# Antibody Fv variants against the J domain of S. pombe protein C63.13

The target was the J domain of the uncharacterized J domain-containing protein C63.13 from Schizosaccharomyces pombe.

Target sequence: DYYAILNITPKASAEEIKYAYKKAALETHPDRVSPSARARATEQFQLVNEAYYVLSDNSRRAQYDRES

Starting Fv, numbered sequentially along each chain: VH: QVQLVQSGAEVKKPGSSVKVSCKASGYTFSSYALEWVRQAPGQGLEWMGIILLRDNSRFYNQRFKGRVTITADESTSTAYMELSSLRSEDTAVYYCARAIGPFDDGLGLWGQGTLVTVSS VL: DIVMTQTPLSLSVTPGQPASISCRSSQSLLMFFGTSSLHWYLQKPGQSPQLLIYEVSKRASGVPDRFSGSGSGTDFTLKISRVEAEDVGVYYCMQTAQFPYTFGQGTKLEIK

In silico complex, binder last:
Amino acid sequence: DYYAILNITPKASAEEIKYAYKKAALETHPDRVSPSARARATEQFQLVNEAYYVLSDNSRRAQYDRES
Amino acid sequence: QVQLVQSGAEVKKPGSSVKVSCKASGYTFSSYALEWVRQAPGQGLEWMGIILLRDNSRFYNQRFKGRVTITADESTSTAYMELSSLRSEDTAVYYCARAIGPFDDGLGLWGQGTLVTVSS
Amino acid sequence: DIVMTQTPLSLSVTPGQPASISCRSSQSLLMFFGTSSLHWYLQKPGQSPQLLIYEVSKRASGVPDRFSGSGSGTDFTLKISRVEAEDVGVYYCMQTAQFPYTFGQGTKLEIK
């Protein structure tokens, strides 16, 4: 669930999605963790980026909302 | 008037710390991120870190890890950047900067810069 | 870290002639919405940097229309259609696609 990945609700505005992305990208960044945790952090960081790719575009978001 | 006003120039000895202030006025302080950028004499711009003032989330450039601390005091609309264990290579002008809008990334508002000179 | 590489590093231009500055990223910025994550600054002698172009091609307030930006993916360009004396300074590109944010090394523009 992309909304859960960004810690927002499905009613979030475009501005809220952008801010949530910046915060989530900051929190999951591989440089913030020890070397032993970096692979998992990289996976989470990629999920955050994927969520933002879908939710930041009106068409992709609308399609996602229909299929969920 | 929308502006960022920084503290004055400092001369420091190696091994000490410096704390530069950045006072914001003319806008809602807590709505924007603030970023810090430095520039050594004759050199380019180097990004140091960011604070998201809505919740105090911070990210520091790994190049400075362990030496940079960014804080803010909402009651005075002032952000601070502290750099510890100073070396001569830390001699630079230090800037605070804010994005052009609350949700934008381009840095549209810059402080006047604070020269920090580290010399023995 | 995403490395931003500018070319040329120095540019000497006759007034009234065009100028072009290239910025290349070590990773594609398109994965993170490239049009929103690449910005250009001008630092005039003795001054703080000032935002010139944001989100690849949007001019900041007060910036003349002789400045334009373009590009996508890894390749971005700043163009000045007619260079004027007030354009002297150092131009920097900056990516904000991922932390840490990074600048190009700068392009010094001079009038010959």

All structures and all effects of sequence changes described here were computational predictions, not measurements.

## Step 1: heavy-chain Ser57→Ile + Arg58→Glu

In CDR-H2, heavy-chain Ser57 hydrogen-bonded to target Lys23 and lay against Leu26, while heavy-chain Arg58 made a backbone hydrogen bond to target Arg32. With both replaced, the modelled interface improved, and this variant became the current lead.

Ile57 rested on target Lys23, Leu26 and Glu27, Glu58 kept the backbone bond, and heavy-chain Asp55 gained packing against target Tyr19. Broader nonpolar coverage of the helix may have helped, as may less positive charge near target Arg32, but the changes were not tested separately.

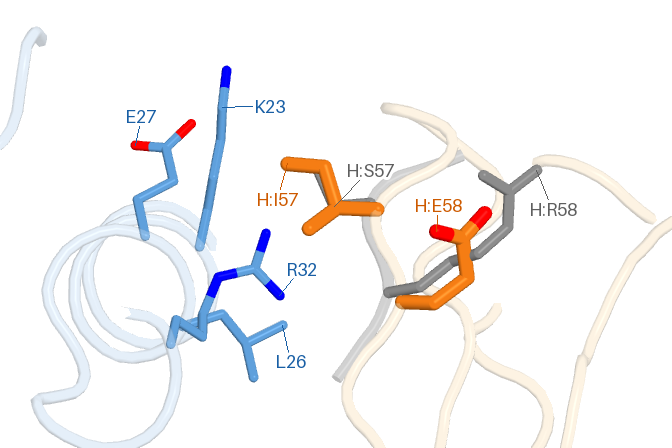
Heavy-chain Ser57→Ile + Arg58→Glu, with old side chains in gray, new ones in orange, and target Lys23, Leu26, Glu27 and Arg32 in blue. Only one of the repeated predictions is pictured each time, with dashes for its possible hydrogen bonds; the discussion ignores those that don't recur across predictions.

## Step 2: heavy-chain Asp55→Ala

Heavy-chain Asp55, in CDR-H2, formed a salt bridge with target Lys23 and a hydrogen bond to Tyr19, and packed against both. Alanine was computed to be strongly unfavorable and was dropped.

No reliable pose emerged. A methyl group can supply neither polar interaction, which suggested that the carboxylate anchored this loop.

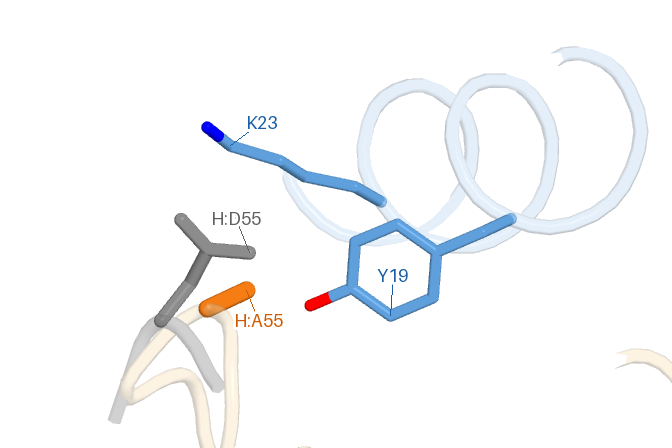
Heavy-chain Asp55→Ala, overlaid on the earlier pose beside target Tyr19 and Lys23.

## Step 3: heavy-chain Phe103→Arg

In CDR-H3, heavy-chain Phe103 sat against target Glu15 and Tyr19, with a backbone hydrogen bond to Lys18. The modelled interaction got much weaker with arginine, so phenylalanine stayed.

The complex could not be placed with confidence. Although arginine might have paired with target Glu15, it probably sacrificed ring packing and brought positive charge close to Lys18.

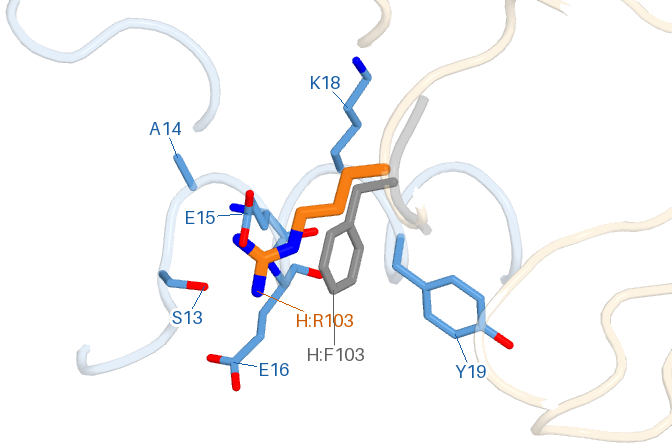
Heavy-chain Phe103→Arg, overlaid on the earlier pose near target Glu15, Lys18 and Tyr19.

## Step 4: light-chain Pro100→Tyr

Light-chain Pro100, in CDR-L3, had no consistent contact with the target. Tyrosine made the modelled interaction stronger and joined the current lead.

Tyr100 hydrogen-bonded to target Asp31, while neighboring light-chain Phe99 lost its backbone hydrogen bond to target His29. In this background, reaching the target with a longer, polar side chain apparently outweighed that loss.

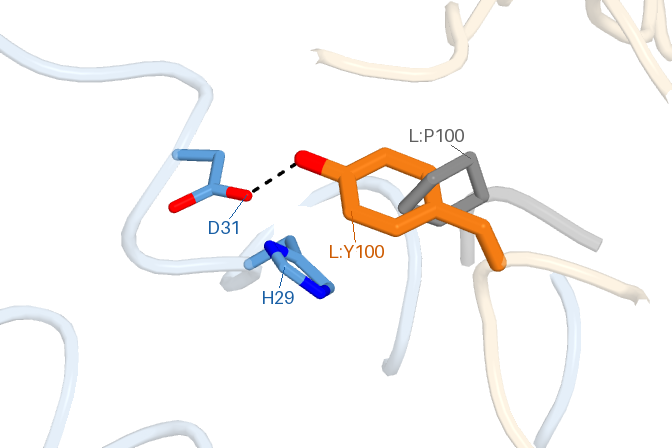
Light-chain Pro100→Tyr with target His29 and Asp31.

## Step 5: heavy-chain Phe59→Asp + light-chain Phe33→Asn

Heavy-chain Phe59, in CDR-H2, nestled among target Leu26, His29 and Arg32. Light-chain Phe33, in CDR-L1, touched target Ala14, Ser56 and Asn58 and shared a backbone-to-backbone hydrogen bond with Ser56. The modelled interface deteriorated, and neither change was kept.

Asp59 retained only target Leu26, and Asn33 only packing against target Ser56. Both small polar residues covered less surface than the rings had, so either could have been responsible.

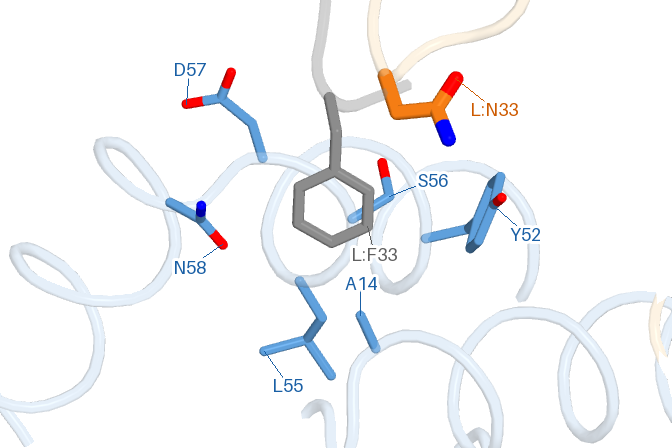
Light-chain Phe33→Asn near target Ala14, Tyr52, Ser56 and Asn58.

## Step 6: heavy-chain Asp105→Pro

Heavy-chain Asp105, in CDR-H3, formed a salt bridge with target Lys22. Proline weakened the modelled interaction, leaving the current lead in place.

Pro105 made no lasting target contact. The missing charge pair was the simplest explanation, although proline may also have constrained the loop.

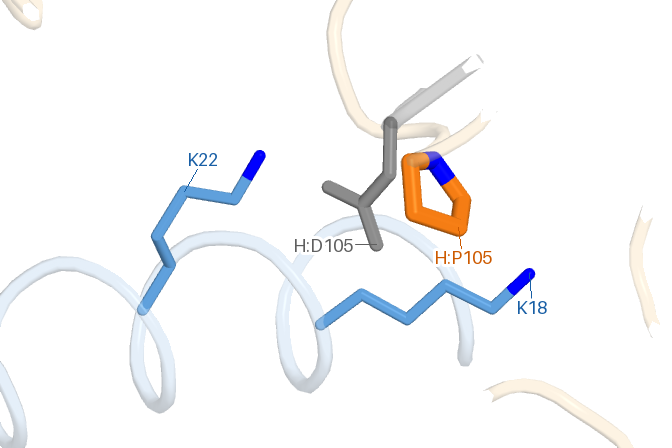
Heavy-chain Asp105→Pro with target Lys18 and Lys22.

## Step 7: heavy-chain Phe59→Ser + Asp105→Ser

Serines replaced both the heavy-chain ring that met target Leu26, His29 and Arg32 and the carboxylate paired with target Lys22. Together they were computed to be highly unfavorable and were discarded.

Ser59 touched target Leu26 and hydrogen-bonded to Arg32, but Ser105 had no stable partner. The pose moved, with light-chain Phe99 reaching target Ala25 and heavy-chain Leu52 leaving target Tyr19. The new hydrogen bond probably could not offset losing both aromatic packing and a salt bridge.

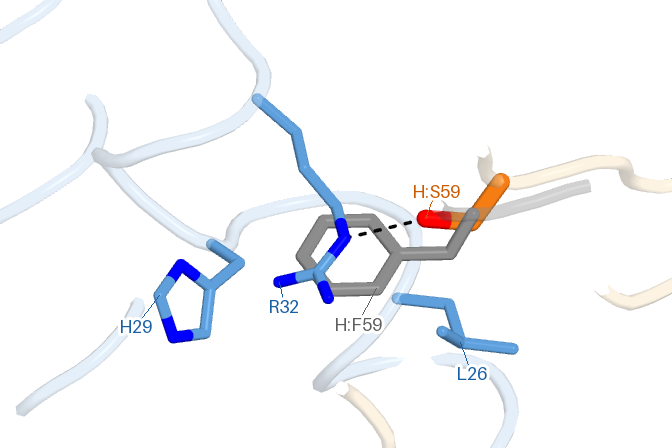
Heavy-chain Phe59→Ser beside target Leu26, His29 and Arg32.

## Step 8: heavy-chain Arg54→Trp

Heavy-chain Arg54, in CDR-H2, leaned on target Tyr19. With tryptophan there, the modelled interface deteriorated sharply, and arginine was retained.

The predicted arrangement was too uncertain for contacts to be read. A broad, rigid indole may not have fitted where a flexible side chain had met the tyrosine.

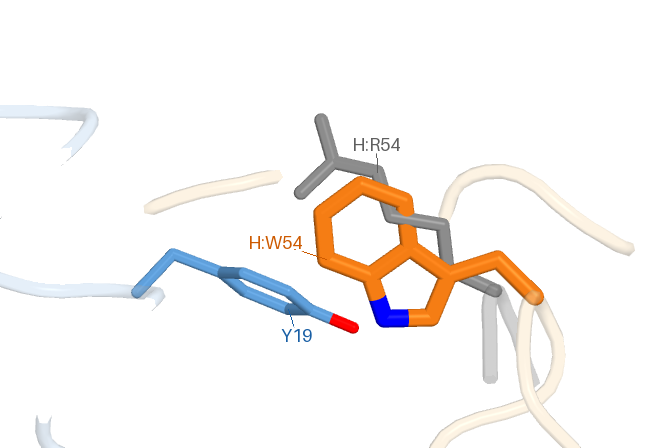
Heavy-chain Arg54→Trp, overlaid on the earlier pose next to target Tyr19.

## Step 9: heavy-chain Phe59→Val + light-chain Tyr101→His

Heavy-chain Phe59 spanned target Leu26, His29 and Arg32, whereas light-chain Tyr101, in CDR-L3, only grazed target Lys22. The pair of changes gave a weaker modelled interaction and was set aside.

Val59 reached only target Leu26, and His101 made no consistent contact. As the Fv shifted, heavy-chain Leu52 lost target Tyr19 and Lys23, and light-chain Tyr100 lost its hydrogen bond to target Asp31. Valine, though nonpolar, may have been too short, but the histidine could also have contributed.

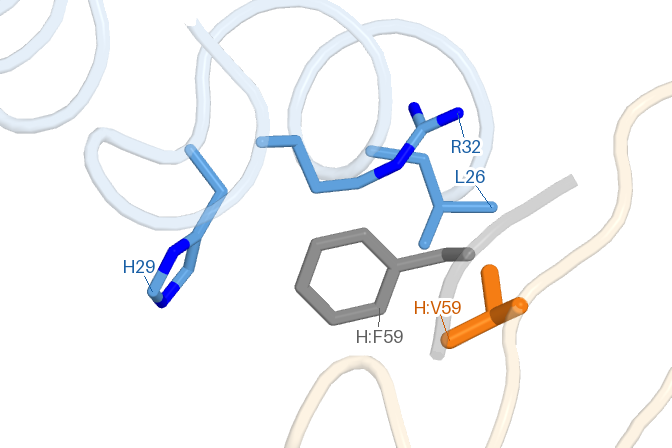
Heavy-chain Phe59→Val with target Leu26, His29 and Arg32.

## Step 10: heavy-chain Asp55→Tyr + light-chain Phe99→Ser

Heavy-chain Asp55 made polar bonds to target Tyr19 and Lys23, and light-chain Phe99, in CDR-L3, covered target Lys22 and Leu26. The modelled interaction became far weaker, so the current lead stood.

No dependable pose was found. The changes removed a charge pair and a packing ring at once, and their shares of the loss could not be separated.

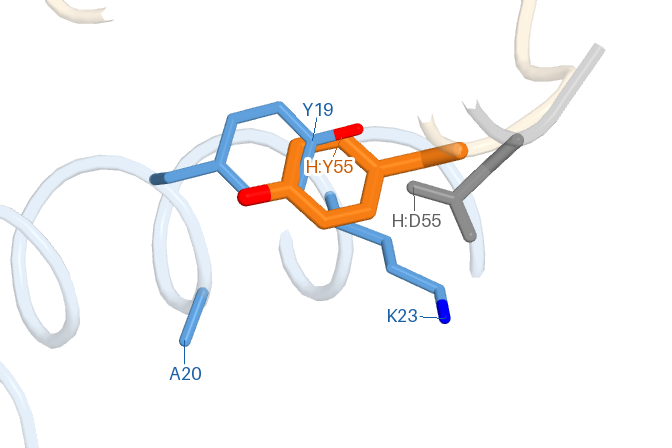
Heavy-chain Asp55→Tyr, overlaid on the earlier pose near target Tyr19, Ala20 and Lys23.

## Step 11: heavy-chain Ile57→Gly

Heavy-chain Ile57 lay across target Lys23, Leu26 and Glu27. Removing its side chain was computed to be very unfavorable, and isoleucine stayed.

The Fv's position became uncertain. Glycine presumably left that stretch of helix uncovered and may also have loosened CDR-H2.

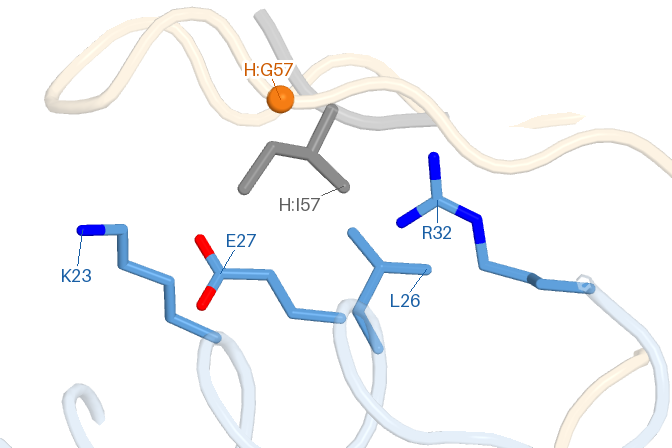
Heavy-chain Ile57→Gly with target Lys23, Leu26, Glu27 and Arg32.

## Step 12: heavy-chain Asp55→Trp

Tryptophan replaced the heavy-chain aspartate that hydrogen-bonded to target Tyr19 and paired with Lys23. A large deterioration of the modelled interface followed, and the change was rejected.

The prediction gave no trustworthy pose. Since small alanine and bulky tryptophan both fared badly, the lost carboxylate seemed a likelier cause than size alone.

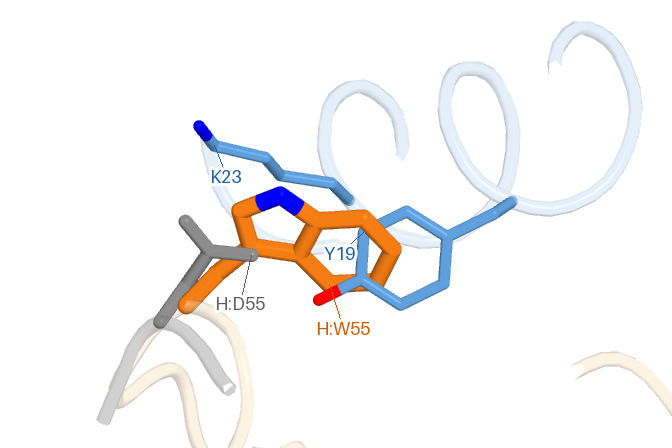
Heavy-chain Asp55→Trp, overlaid on the earlier pose beside target Tyr19 and Lys23.

## Step 13: heavy-chain Arg54→Leu + light-chain Phe33→Tyr

Heavy-chain Arg54 contacted target Tyr19, while light-chain Phe33 met target Ala14, Ser56 and Asn58. This combination was computed to be unfavorable and was not carried forward.

Leu54 still rested on target Tyr19. Tyr33 lay against target Tyr52 instead of the former partners, without the backbone bond to Ser56. That rearrangement or the loss of arginine's reach and charge could have accounted for the result.

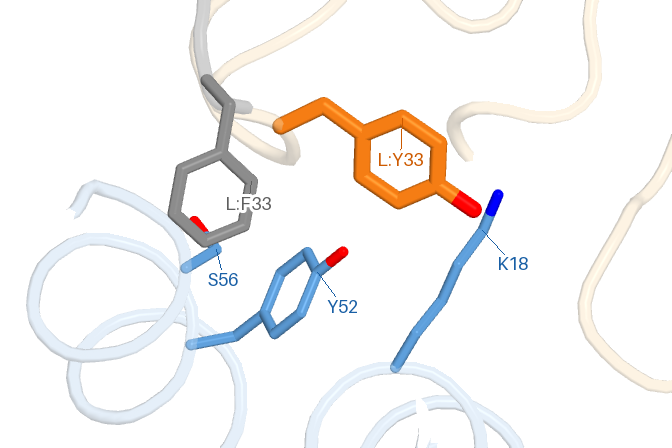
Light-chain Phe33→Tyr near target Lys18, Tyr52 and Ser56, with the earlier Fv overlaid on the new pose.

## Step 14: heavy-chain Ala33→Asp

Heavy-chain Ala33, in CDR-H1, made no persistent target contact. The modelled interface improved with aspartate, which entered the current lead.

Asp33 formed a salt bridge with target Lys22, and light-chain Tyr100 gained packing against target Asp31. The benefit probably came from giving the lysine another acidic partner alongside heavy-chain Asp105.

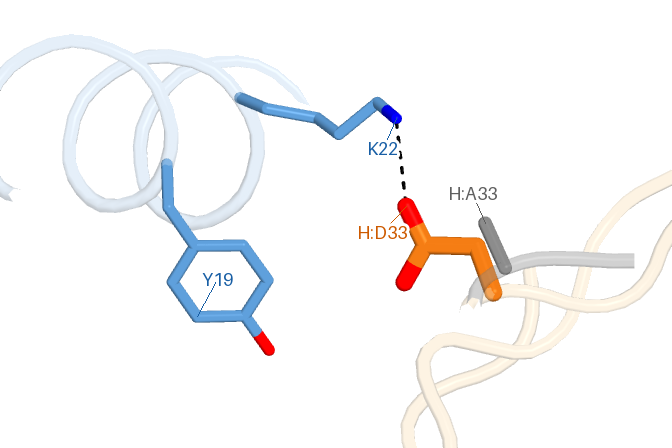
Heavy-chain Ala33→Asp with target Tyr19 and Lys22.

## Step 15: heavy-chain Asp55→Ile + Ile57→Leu

Heavy-chain Asp55 bonded to target Tyr19 and Lys23, and heavy-chain Ile57 covered target Lys23, Leu26 and Glu27. Changing both made the modelled interaction much weaker, and the variant was dropped.

Its contacts could not be assigned reliably. Loss of the carboxylate would fit the earlier results at position 55, leaving the effect of leucine unknown.

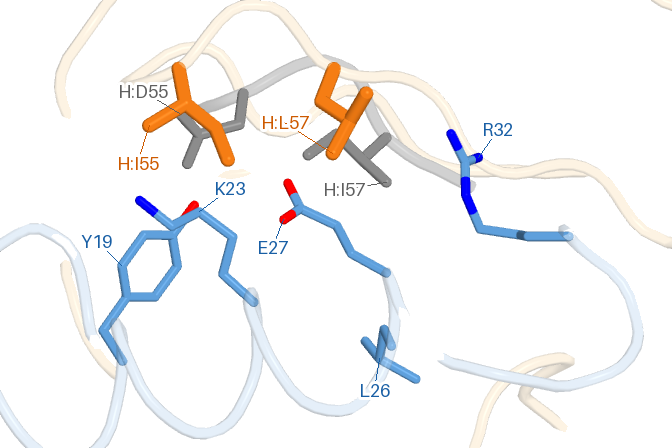
Heavy-chain Asp55→Ile + Ile57→Leu near target Tyr19, Lys23, Leu26 and Glu27.

## Step 16: heavy-chain Ile57→Asp + Phe59→Gln

Both heavy-chain residues touched target Leu26, with Ile57 extending to target Lys23 and Glu27, and Phe59 to target His29 and Arg32. The modelled interface deteriorated severely, so both stayed as they were.

No well-defined pose resulted. Polar side chains were probably poor partners for target Leu26, and the aspartate may have been repelled by Glu27.

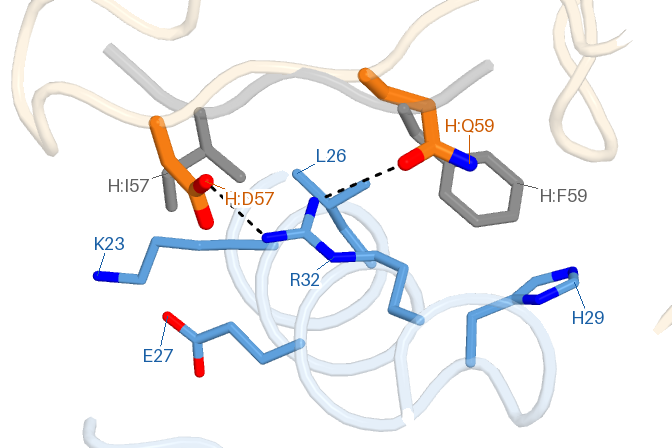
Heavy-chain Ile57→Asp + Phe59→Gln with target Lys23, Leu26, Glu27, His29 and Arg32.

## Step 17: light-chain Phe33→Asp + Tyr100→Pro

In the current lead, light-chain Phe33 only brushed target Ser56, while light-chain Tyr100 packed against and hydrogen-bonded to target Asp31. The changes, including the return to the starting proline, were together computed to be favorable and were kept.

Light-chain Asp33 settled against target Ser56, and Pro100 made only marginal contact with target His29. Light-chain Phe32 gained target Asn49, heavy-chain Phe59 gained target Asp31, and heavy-chain Ile57 exchanged target Lys23 for Arg32. This redistributed packing may have compensated for losing the tyrosine that had helped in step 4, but neither change could be credited alone.

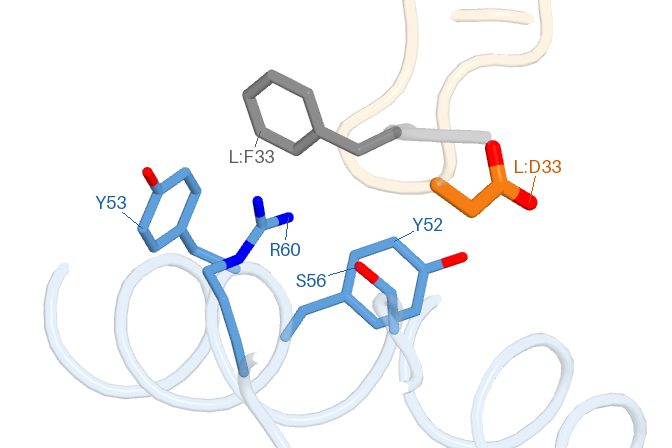
Light-chain Phe33→Asp among target Tyr52, Tyr53, Ser56 and Arg60.

## Step 18: heavy-chain Asp33→Val + Phe103→Asp

Heavy-chain Asp33 paired with target Lys22. Heavy-chain Phe103 rested on target Glu15 and Tyr19 and made a backbone hydrogen bond to Lys18. The modelled interaction got far weaker, and neither change was adopted.

Val33 scarcely reached target Lys22. Asp103 touched target Lys18 and Glu15, bringing its negative charge close to the glutamate's. Light-chain Phe99 lost target Lys22, although light-chain Asp33 gained a hydrogen bond to target Tyr52. The broken salt bridge, missing ring and charge repulsion were all plausible costs.

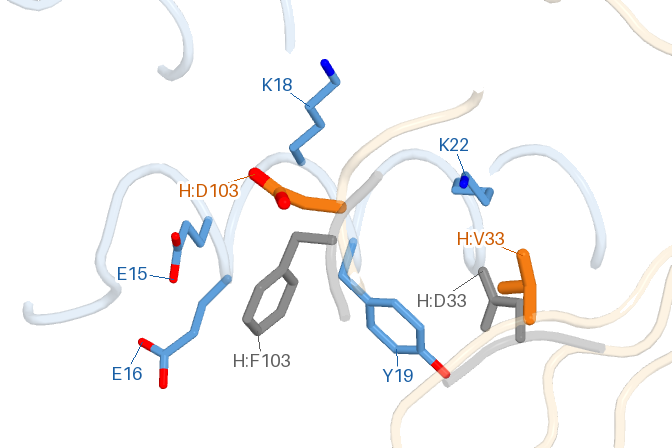
Heavy-chain Asp33→Val + Phe103→Asp with target Glu15, Lys18, Tyr19 and Lys22.

## The final design and what the target wants

The best design came from step 17, and its modelled interaction was far stronger than the starting Fv's, with a confidently predicted interface. It carried heavy-chain Ala33→Asp + Ser57→Ile + Arg58→Glu and light-chain Phe33→Asp.

Final Fv: VH: QVQLVQSGAEVKKPGSSVKVSCKASGYTFSSYDLEWVRQAPGQGLEWMGIILLRDNIEFYNQRFKGRVTITADESTSTAYMELSSLRSEDTAVYYCARAIGPFDDGLGLWGQGTLVTVSS VL: DIVMTQTPLSLSVTPGQPASISCRSSQSLLMFDGTSSLHWYLQKPGQSPQLLIYEVSKRASGVPDRFSGSGSGTDFTLKISRVEAEDVGVYYCMQTAQFPYTFGQGTKLEIK

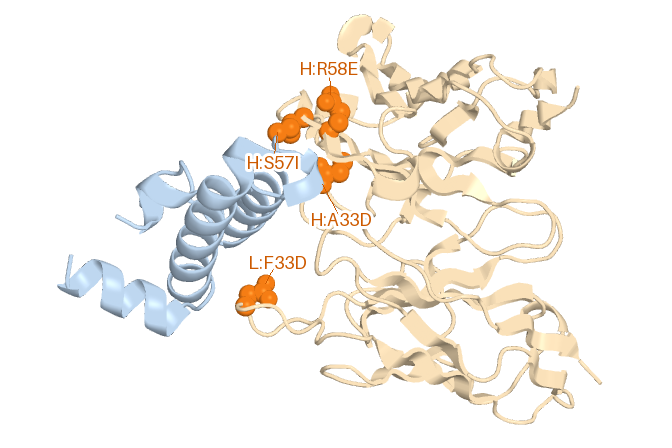
The final complex, with the target in pale blue, the Fv in pale orange, and side chains that differ from the start as orange spheres.

The predictions favored carboxylates facing the target's helical lysines: heavy-chain Asp33 and Asp105 at target Lys22, and heavy-chain Asp55 at target Lys23 and Tyr19. Single changes supported each. Light-chain Glu55 similarly paired with target Lys18 but was never varied.

They also favored nonpolar packing around those charges. Target Leu26 was enclosed by heavy-chain Leu52, Ile57 and Phe59 and light-chain Phe99, although both rings were changed only in combinations and Leu52 was untested. Target Tyr19 suited the ring of heavy-chain Phe103 and the flexible side chain of heavy-chain Arg54. Light-chain Phe32, also untested, covered target Asn49, Tyr52 and Tyr53. Preferences at light-chain positions 33 and 100 remained less certain.

The predictions argued against removing the lysine-facing acids, putting small or polar residues around target Leu26, placing tryptophan at heavy-chain position 54, or trading the ring at heavy-chain position 103 for a charged side chain.